Binder Swaps Against a DUF192 Domain-Containing Protein

The target is a DUF192 domain-containing protein from Betaproteobacteria.

Target sequence: MTSKANTIIHDSTGQALVTKLRHADSYFTRLRGLIGSPPLALQEGILISPCKQVHTHFMKYSIDVVFLDKHLTVINKIEAMPPWRVSSYVAVARYVLELPAYTAQDLEPADQLRLETR

Starting binder, the first parent sequence: DIVEFLDSIEDEAENLSADDIAELVKEFFTERYGADSVKPKSNPYRPPSGGEPVLFFDDDNLYIYQ

This is the structural model for those sequences.
């Protein structure tokens, strides 16, 4: 498989959390994140990998931040993280998923996510 | 500003190492905000893998974790 996944599924509900997924998996894309991008629309998200800590400097909007382990299991989340903040360092995290504010309300620690290509 | 800087190096960054990119960012902050804006940190959270510099920035400071 040479294409990257574009969809994230919440296993317990079967619902697509993201259908337009961006990947920040190079040094530059991780560095840039969402800086200078328009606000995420519904069904958009960015998966940052590897990642254990994020900041929202230079952001213009709040976002939901979901910390995921190497199995894409939810470790914890920050709902509506405001601009100009730095998250805690989450040692077990391997991914961070950033979503529009208040789209991660149904996610709880230990929930399983799954990547798909559609 | 930072957005214009990131835009200006985006195409080039595809062919640069992490160290090269970190140096460009350091130069940007140094030129824009002065050498005091570039702050090396001891980092108890530095990822052990790869040894890539980890950069954080705010409005006028660049923090470099070793």
């Amino acid at each position: 498989m040479t294409s990257k996944a574009n969809t994230i599924i919440h296993d317990s509900t079967g619902q697509a959390l993201v259908t337009k997924l961006r990947h920040a998996d190079s040094y530059f894309t991780r560095l840039r994140g969402l800086i200078g991008s328009p606000p995420l629309a519904l069904q958009e998200g960015i998966l940052i990998s590897p990642c254990k800590q994020v900041h929202t400097h230079f952001m213009k909007y709040s976002i939901d931040v979901v910390f995921l382990d190497k199995h894409l299991t939810v470790i914890n989340k920050i709902e509506a993280m405001p601009p100009w903040r730095v998250s805690s360092y989450v040692a077990v995290a391997r991914y961070v998923l950033e979503l529009p504010a208040y789209t991660a309300q149904d996610l709880e620690p230990a929930d399983q996510l799954r990547l798909e290509t559609r | 500003d930072i957005v214009e800087f990131l835009d200006s190096i985006e195409d080039e960054a595809e062919n640069l190492s992490a160290d090269d990119i970190a140096e460009l960012v350091k130069e940007f902050f140094t030129e824009r905000y002065g050498a005091d804006s570039v702050k090396p940190k001891s980092n108890p959270y530095r990822p052990p893998s790869g040894g890539e510099p980890v950069l954080f920035f705010d409005d006028d400071n660049l923090y470099i974790y070793q």

All structures and binding effects described here are computed predictions, not laboratory findings.

1. Q: What do R46E and D59N do together? Both residues sit in binder loops. Arg46 has no lasting contact with the target, while Asp59 lightly touches the target's Phe58 and Trp84.

A: Predicted affinity stays about level, so the parent sequence is unchanged. Glu46 now brushes the target's Lys52 and Tyr89, and Asn59 brushes His57 and Trp84. Elsewhere, binder Phe56 loses its contact with Gln53 and binder Phe57 loses Ile35. Both swapped positions lie at the margin of the interface, which probably explains the small effect.

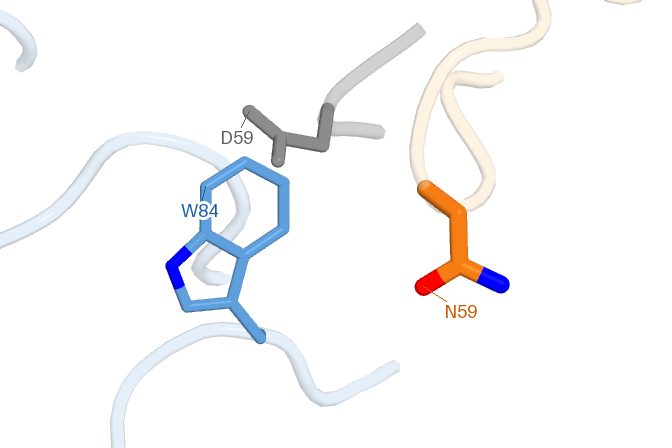
Close-up of D59N near the target's Trp84, with the old side chain in gray, the new one in orange and the target in blue. The close-ups each come from a single predicted structure, whose polar contacts are dashed; the description keeps to bonds found in a majority of the models.

2. Q: How does the second helix respond to I21E? In the parent sequence, Ile21 rests its nonpolar side chain against the target's Tyr27.

A: There is no clear change in predicted affinity, and Ile21 stays in the parent sequence. The binder shifts, and Glu21 hydrogen-bonds to the target's Ser26 and to the backbone of Phe28 while still touching Tyr27. Leu6 gains Leu31, Ala22 gains Tyr27, and Lys41 gains a hydrogen bond to Gln53. Against that, Glu52 loses its salt bridge with Arg30, Pro53 its backbone hydrogen bond to Tyr27, and Leu55 its contact with Leu31. The new polar contacts plausibly offset the lost ones.

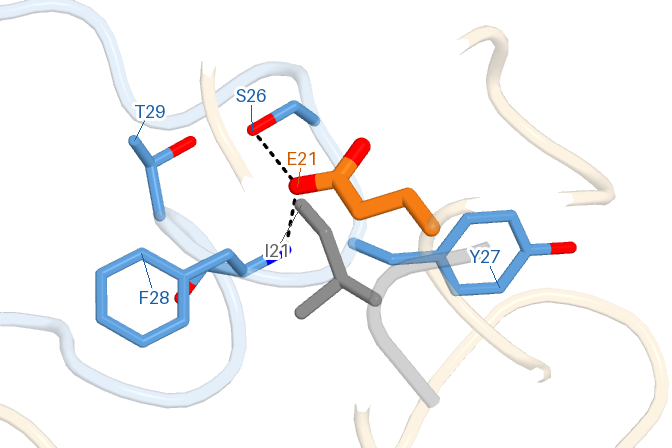
Close-up of I21E beside the target's Ser26, Tyr27, Phe28 and Thr29.

3. Q: What follows from F57M with D59N? Phe57, on the binder's second strand, lies against the target's Leu31, Ile35, His55 and Phe58. Asp59, in the loop just after, only grazes Phe58 and Trp84.

A: Predicted affinity is again roughly unchanged, and neither swap is kept. Met57 holds on to Leu31 alone, while Asn59 settles more firmly against Trp84. Binder Phe56 also loses Gln53. The firmer contact at Trp84 may balance what the smaller contact area at position 57 gives up, but the pair cannot be separated here.

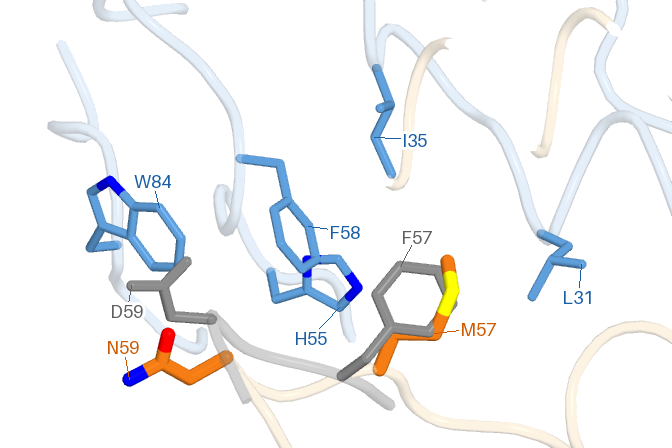
Close-up of F57M and D59N with the target's Leu31, Ile35, His55, Phe58 and Trp84.

4. Q: What does L6Q do on its own? Leu6 is on the first helix, where it touches the target's Phe28, Arg32 and Ile35.

A: Predicted affinity decreases sharply, and the parent sequence keeps Leu6. The model gives no reliable placement for the variant, so its new contacts cannot be read. Gln is close to Leu in size but polar, so the likely problem is a polar group in a largely nonpolar spot.

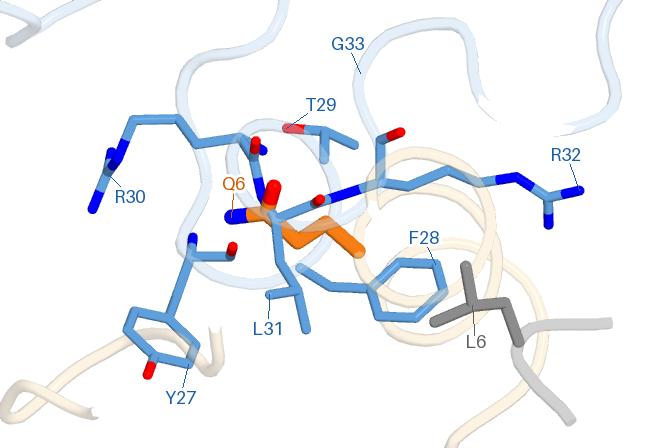
Close-up of L6Q, laid onto the earlier pose, with the target's residues from Tyr27 to Gly33.

5. Q: What happens with L55D and D59R? Leu55, on the second strand, packs against the target's Leu31. Asp59 makes only light contact with Phe58 and Trp84.

A: Little changes in predicted affinity, and the parent sequence stands. Asp55 has no lasting contact, and Arg59 just reaches the target's Arg30, a residue of like charge. The binder shifts: Phe29 gains the target's Phe58, while Glu52 loses its salt bridge with Arg30, Pro53 its backbone hydrogen bond to Tyr27, and Phe56 its contact with Gln53. With so many losses, the contacts do not explain why the prediction holds steady.

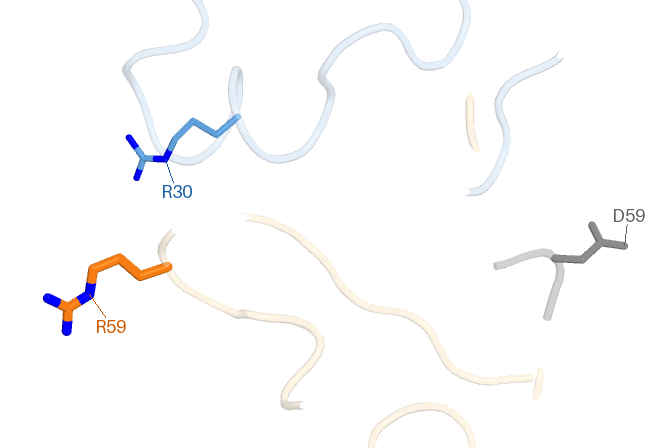
Close-up of D59R near the target's Arg30.

6. Q: How does K41L fare alongside D59N? Both positions are in loops. Lys41 has no steady contact with the target, and Asp59 skims Phe58 and Trp84.

A: Predicted affinity increases, and both swaps are carried forward, so the parent sequence now has Leu41 and Asn59. Leu41 still makes no steady contact, and Asn59 adds only a light touch on the target's His57. Such small differences do not account for the gain. D59N also appears in steps 1 and 3 without any gain, which hints that K41L matters, though K41L is never tried alone.

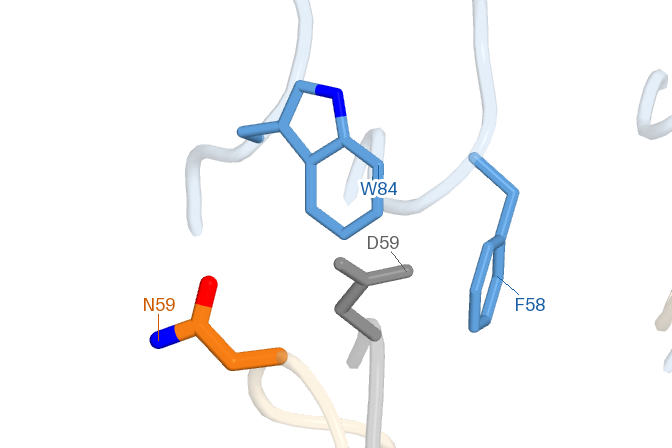
Close-up of D59N with the target's Phe58 and Trp84.

7. Q: What is the effect of I2A with A22I? Ile2, near the start of the first helix, packs against the target's Phe58. Ala22, on the second helix, lightly touches Tyr27.

A: Predicted affinity decreases, and the parent sequence retains Ile2 and Ala22. No dependable pose emerges, so the new contacts are unknown. Ala2 offers less nonpolar surface to Phe58, a likely contributor, though A22I may share the blame.

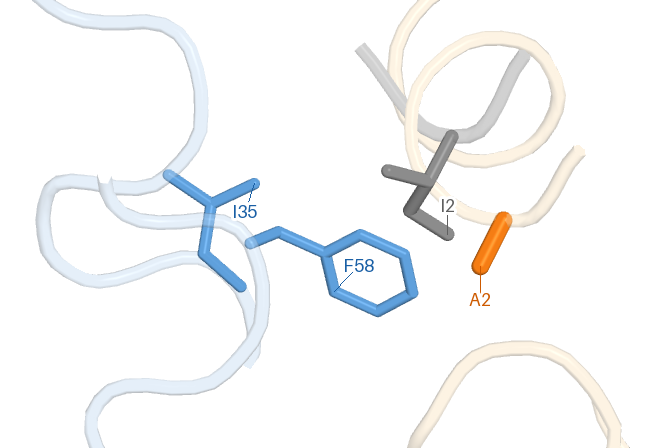
Close-up of I2A with the target's Ile35 and Phe58.

8. Q: And I2K with A13S? Both residues are on the first helix, Ile2 against the target's Phe58 and Ala13 against Phe28.

A: This pair brings a large decrease in predicted affinity, and it is dropped. Again the model cannot place the binder with any certainty. Each swap puts a more polar side chain beside an aromatic ring, and Lys2 adds a charge, which probably suits these spots poorly. The two effects are not separated.

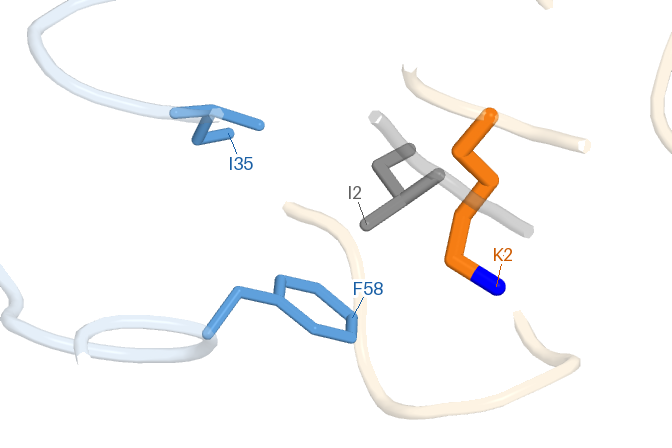
Close-up of I2K with the target's Ile35 and Phe58.

9. Q: What do S17D and F57I do? Ser17, in a loop, has no steady target contact. Phe57 touches the target's Leu31, Ile35, His55 and Phe58, and its backbone hydrogen-bonds to His57.

A: Predicted affinity falls a long way, and the parent sequence is kept. The variant has no pose firm enough to read contacts from. Ile is smaller than Phe and has no aromatic ring, so it may fill this broad contact less well. S17D could also contribute.

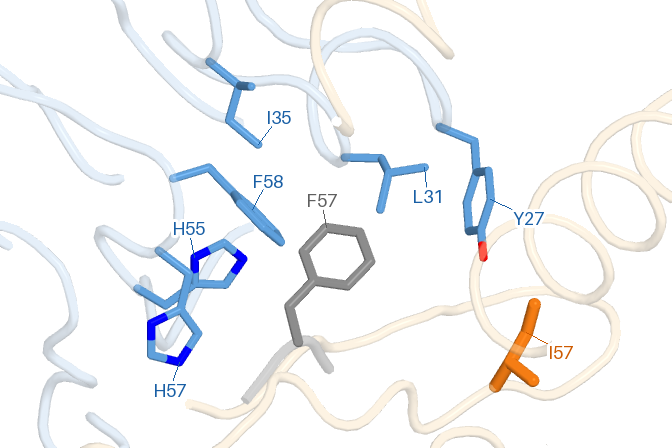
Close-up of F57I, laid onto the earlier pose, with the target's Tyr27, Leu31, Ile35, His55, His57 and Phe58.

10. Q: Can the first helix take I9Y? Ile9 packs against the target's Phe28.

A: A steep decrease in predicted affinity follows, and Ile9 stays. This is a single swap, so the effect belongs to position 9. The variant's contacts cannot be read with confidence. Tyr is much larger than Ile and carries a hydroxyl group, so the likeliest trouble is fitting that bulk beside Phe28.

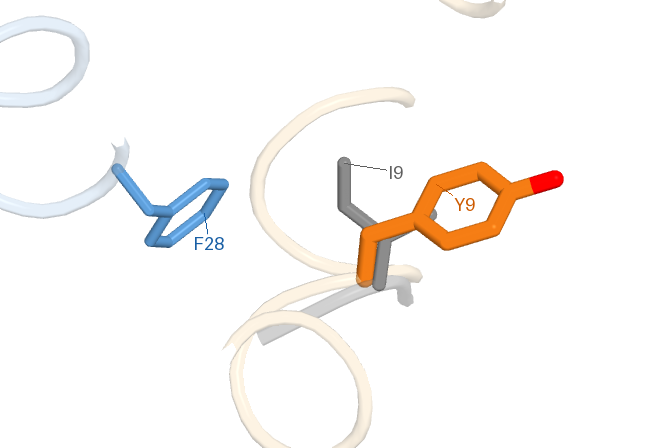
Close-up of I9Y with the target's Phe28.

11. Q: What comes of A22G with D58S? Ala22, on the second helix, lightly touches the target's Tyr27, and Asp58, on the second strand, lightly touches His57.

A: Predicted affinity decreases, so neither swap enters the parent sequence. Yet Gly22 still brushes Tyr27, Ser58 still brushes His57, and Phe29 even gains the target's Phe58. The contacts therefore leave the drop unexplained. Losing the negative charge of Asp58 is one possible factor.

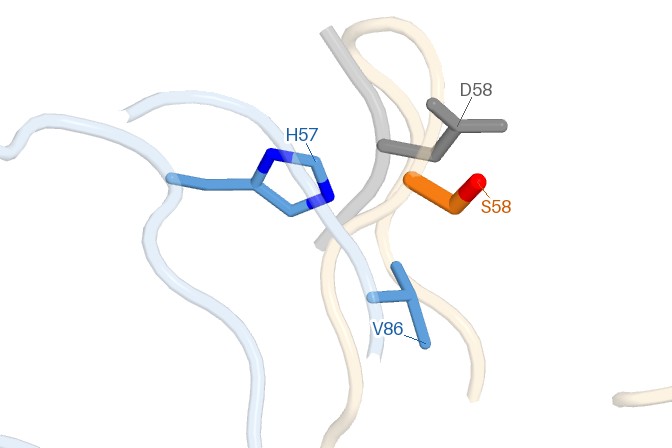
Close-up of D58S with the target's His57 and Val86.

12. Q: How do L6I and E52R behave as a pair? Leu6, on the first helix, contacts the target's Phe28, Arg32 and Ile35. Glu52, in a loop, packs against Tyr27 and forms a salt bridge with Arg30.

A: Predicted affinity drops heavily, and the parent sequence does not change. No trustworthy pose shows where the new side chains go. E52R replaces a negative charge with a positive one opposite Arg30, where repulsion is plausible, but L6I may be just as responsible.

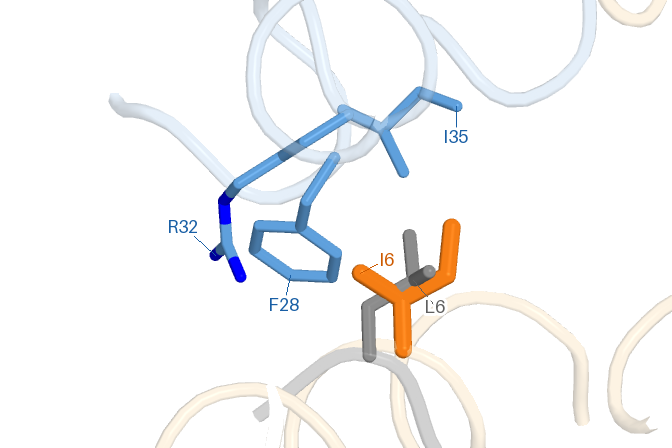
Close-up of L6I with the target's Phe28, Arg32 and Ile35.

13. Q: What do D7S and R46Y change? Asp7, on the first helix, forms a salt bridge with the target's Arg32. Arg46, in a loop, grazes Gln53 and Tyr89.

A: The result is a large decrease in predicted affinity, and both original residues remain. The model again leaves the binding pose uncertain. Ser7 has no charge to pair with Arg32, which is the likelier cause, although R46Y is not ruled out.

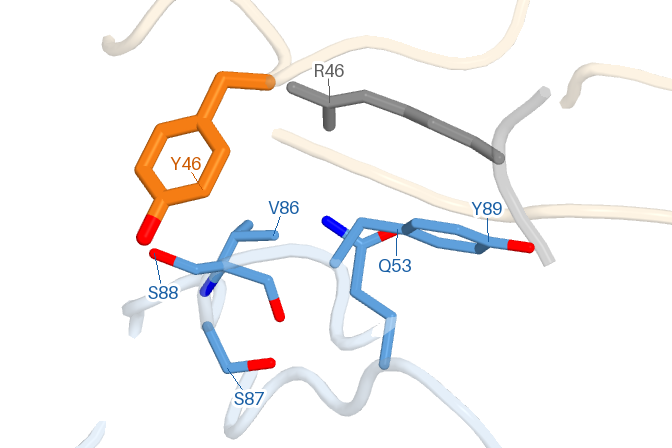
Close-up of R46Y, laid onto the earlier pose, with the target's Gln53, Val86, Ser87, Ser88 and Tyr89.

14. Q: What if two first-helix side chains are trimmed, V3A and A13G? Val3 packs against the target's Gly36, and Ala13 against Phe28.

A: Predicted affinity decreases, and the parent sequence keeps Val3 and Ala13. Ala3 has only light contact with the target's Ile35 and Gly36, and Gly13 has no lasting contact at all. Less nonpolar surface against the target is the probable reason, with the two shares unknown.

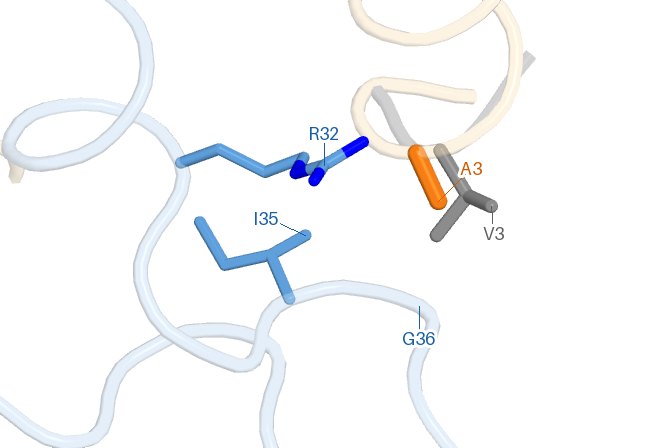
Close-up of V3A with the target's Arg32, Ile35 and Gly36.

15. Q: What does I21W do at the position already seen in step 2? Ile21 still sits on the second helix against the target's Tyr27.

A: Here predicted affinity decreases greatly, and Ile21 is retained. No clear pose is available for Trp21. Since the slimmer Glu is tolerated at this position, the sheer bulk of Trp is a reasonable suspect.

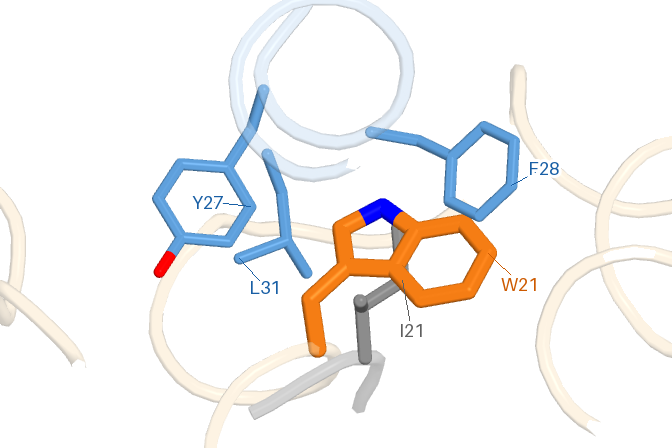
Close-up of I21W with the target's Tyr27, Phe28 and Leu31.

16. Q: What does I2A do when it comes with A18V? Ile2 packs against the target's Phe58, and Ala18, on the second helix, packs against Tyr27.

A: Predicted affinity decreases, and the parent sequence is untouched. The new contacts cannot be established. As in step 7, Ala2 has less surface to set against Phe58. The repeat makes position 2 a stronger suspect, but A18V also adds bulk beside Tyr27.

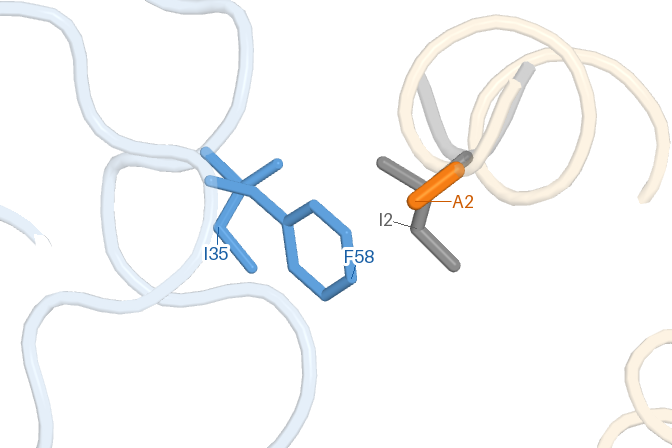
Close-up of I2A with the target's Ile35 and Phe58.

17. Q: What do Y45F and F57M do together? Tyr45, in a loop, lightly touches the target's Tyr89. Phe57 contacts Leu31, Ile35, His55 and Phe58, with a backbone hydrogen bond to His57.

A: Predicted affinity increases, and both swaps join the parent sequence. Phe45 now packs against the target's Gln53, and binder Phe56 gains His57. Met57 keeps Leu31 and Phe58 but loses Ile35, His55 and the backbone hydrogen bond. The new contacts of Phe45 and Phe56 may outweigh those losses, but neither swap can be credited alone.

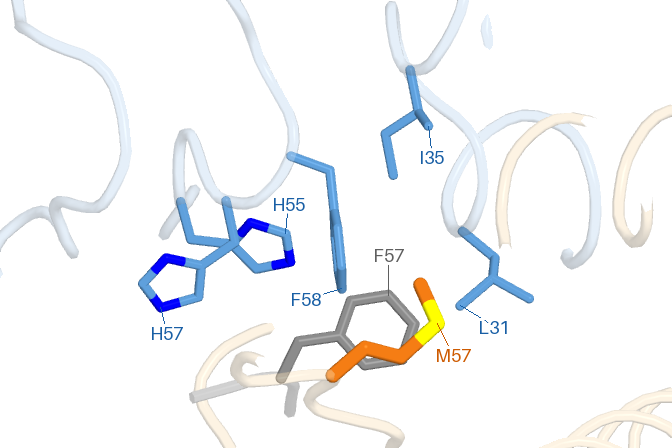
Close-up of F57M with the target's Leu31, Ile35, His55, His57 and Phe58.

18. Q: What is the effect of D19Y? Asp19 is on the second helix and has no steady contact with the target.

A: Predicted affinity increases, and Tyr19 is carried forward. As a single swap, it accounts for the gain by itself. Tyr19 still does not touch the target, though the backbone of Met57 regains its hydrogen bond to the target's His57. How a change at position 19 would bring that about is not evident from the contacts.

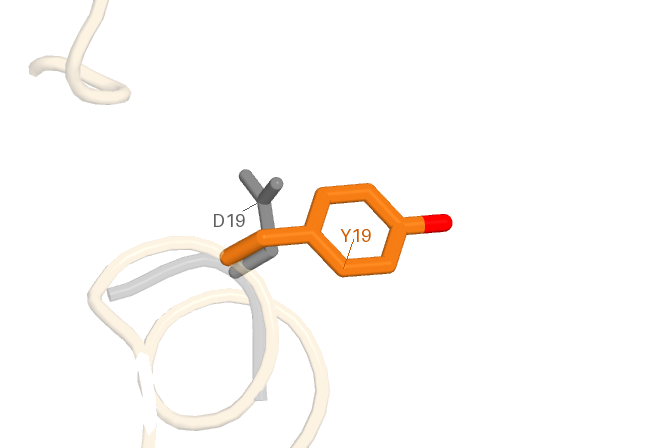
Close-up of D19Y, with no target residue close enough to be drawn.

The best design overall is the parent sequence after step 18, carrying D19Y, K41L, Y45F, F57M and D59N. Its predicted affinity is far higher than that of the starting binder.

Final binder: DIVEFLDSIEDEAENLSAYDIAELVKEFFTERYGADSVKPLSNPFRPPSGGEPVLFMDNDNLYIYQ

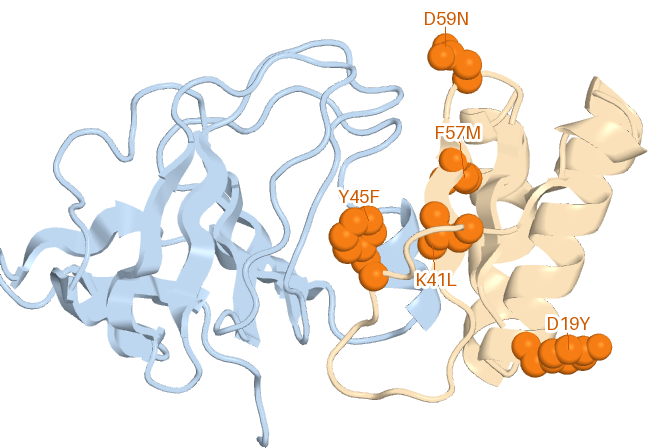
The whole final complex, with the target in pale blue, the binder in pale orange and the side chains that differ from the start as orange spheres.

What this target wants from a binder

The predictions favor a nonpolar face on the first helix. Leu6 and Ile9 have the firmest support, since L6Q and I9Y each cause a large predicted loss alone. Ile2 should stay nonpolar and larger than Ala, as every swap there does worse, though always with a partner. Val3 and Ala13 also appear to matter, with the same doubt.

Charge matters around the target's arginines. Asp7 and Glu10 pair with Arg32, and Glu52 pairs with Arg30. Keeping these acids is the favored choice, but D7S and E52R are tested only in pairs, and Glu10 is never changed.

On the second helix, position 21 accepts Ile or Glu but not Trp. Ala18 fits against Tyr27, and there is no good evidence for enlarging it. Tyr19 helps without touching the target, a reminder that useful changes can lie outside the interface.

On the second strand and its neighboring loops, Met57 works well alongside Phe45, while Ile57 comes with a large loss in its one pairing. Phe56 reaches His55, His57 and Val86 but is never tested. Leu55 touches Leu31, yet L55D costs little in its pairing, so that contact may be less critical. Asp58 is best left alone for now. Asn59 is acceptable, but its own benefit is unproven, as is that of Leu41.

The main things to avoid are polar or oversized side chains on the first helix's nonpolar face, a Trp at position 21, and, more tentatively, the loss of acids facing Arg30 and Arg32.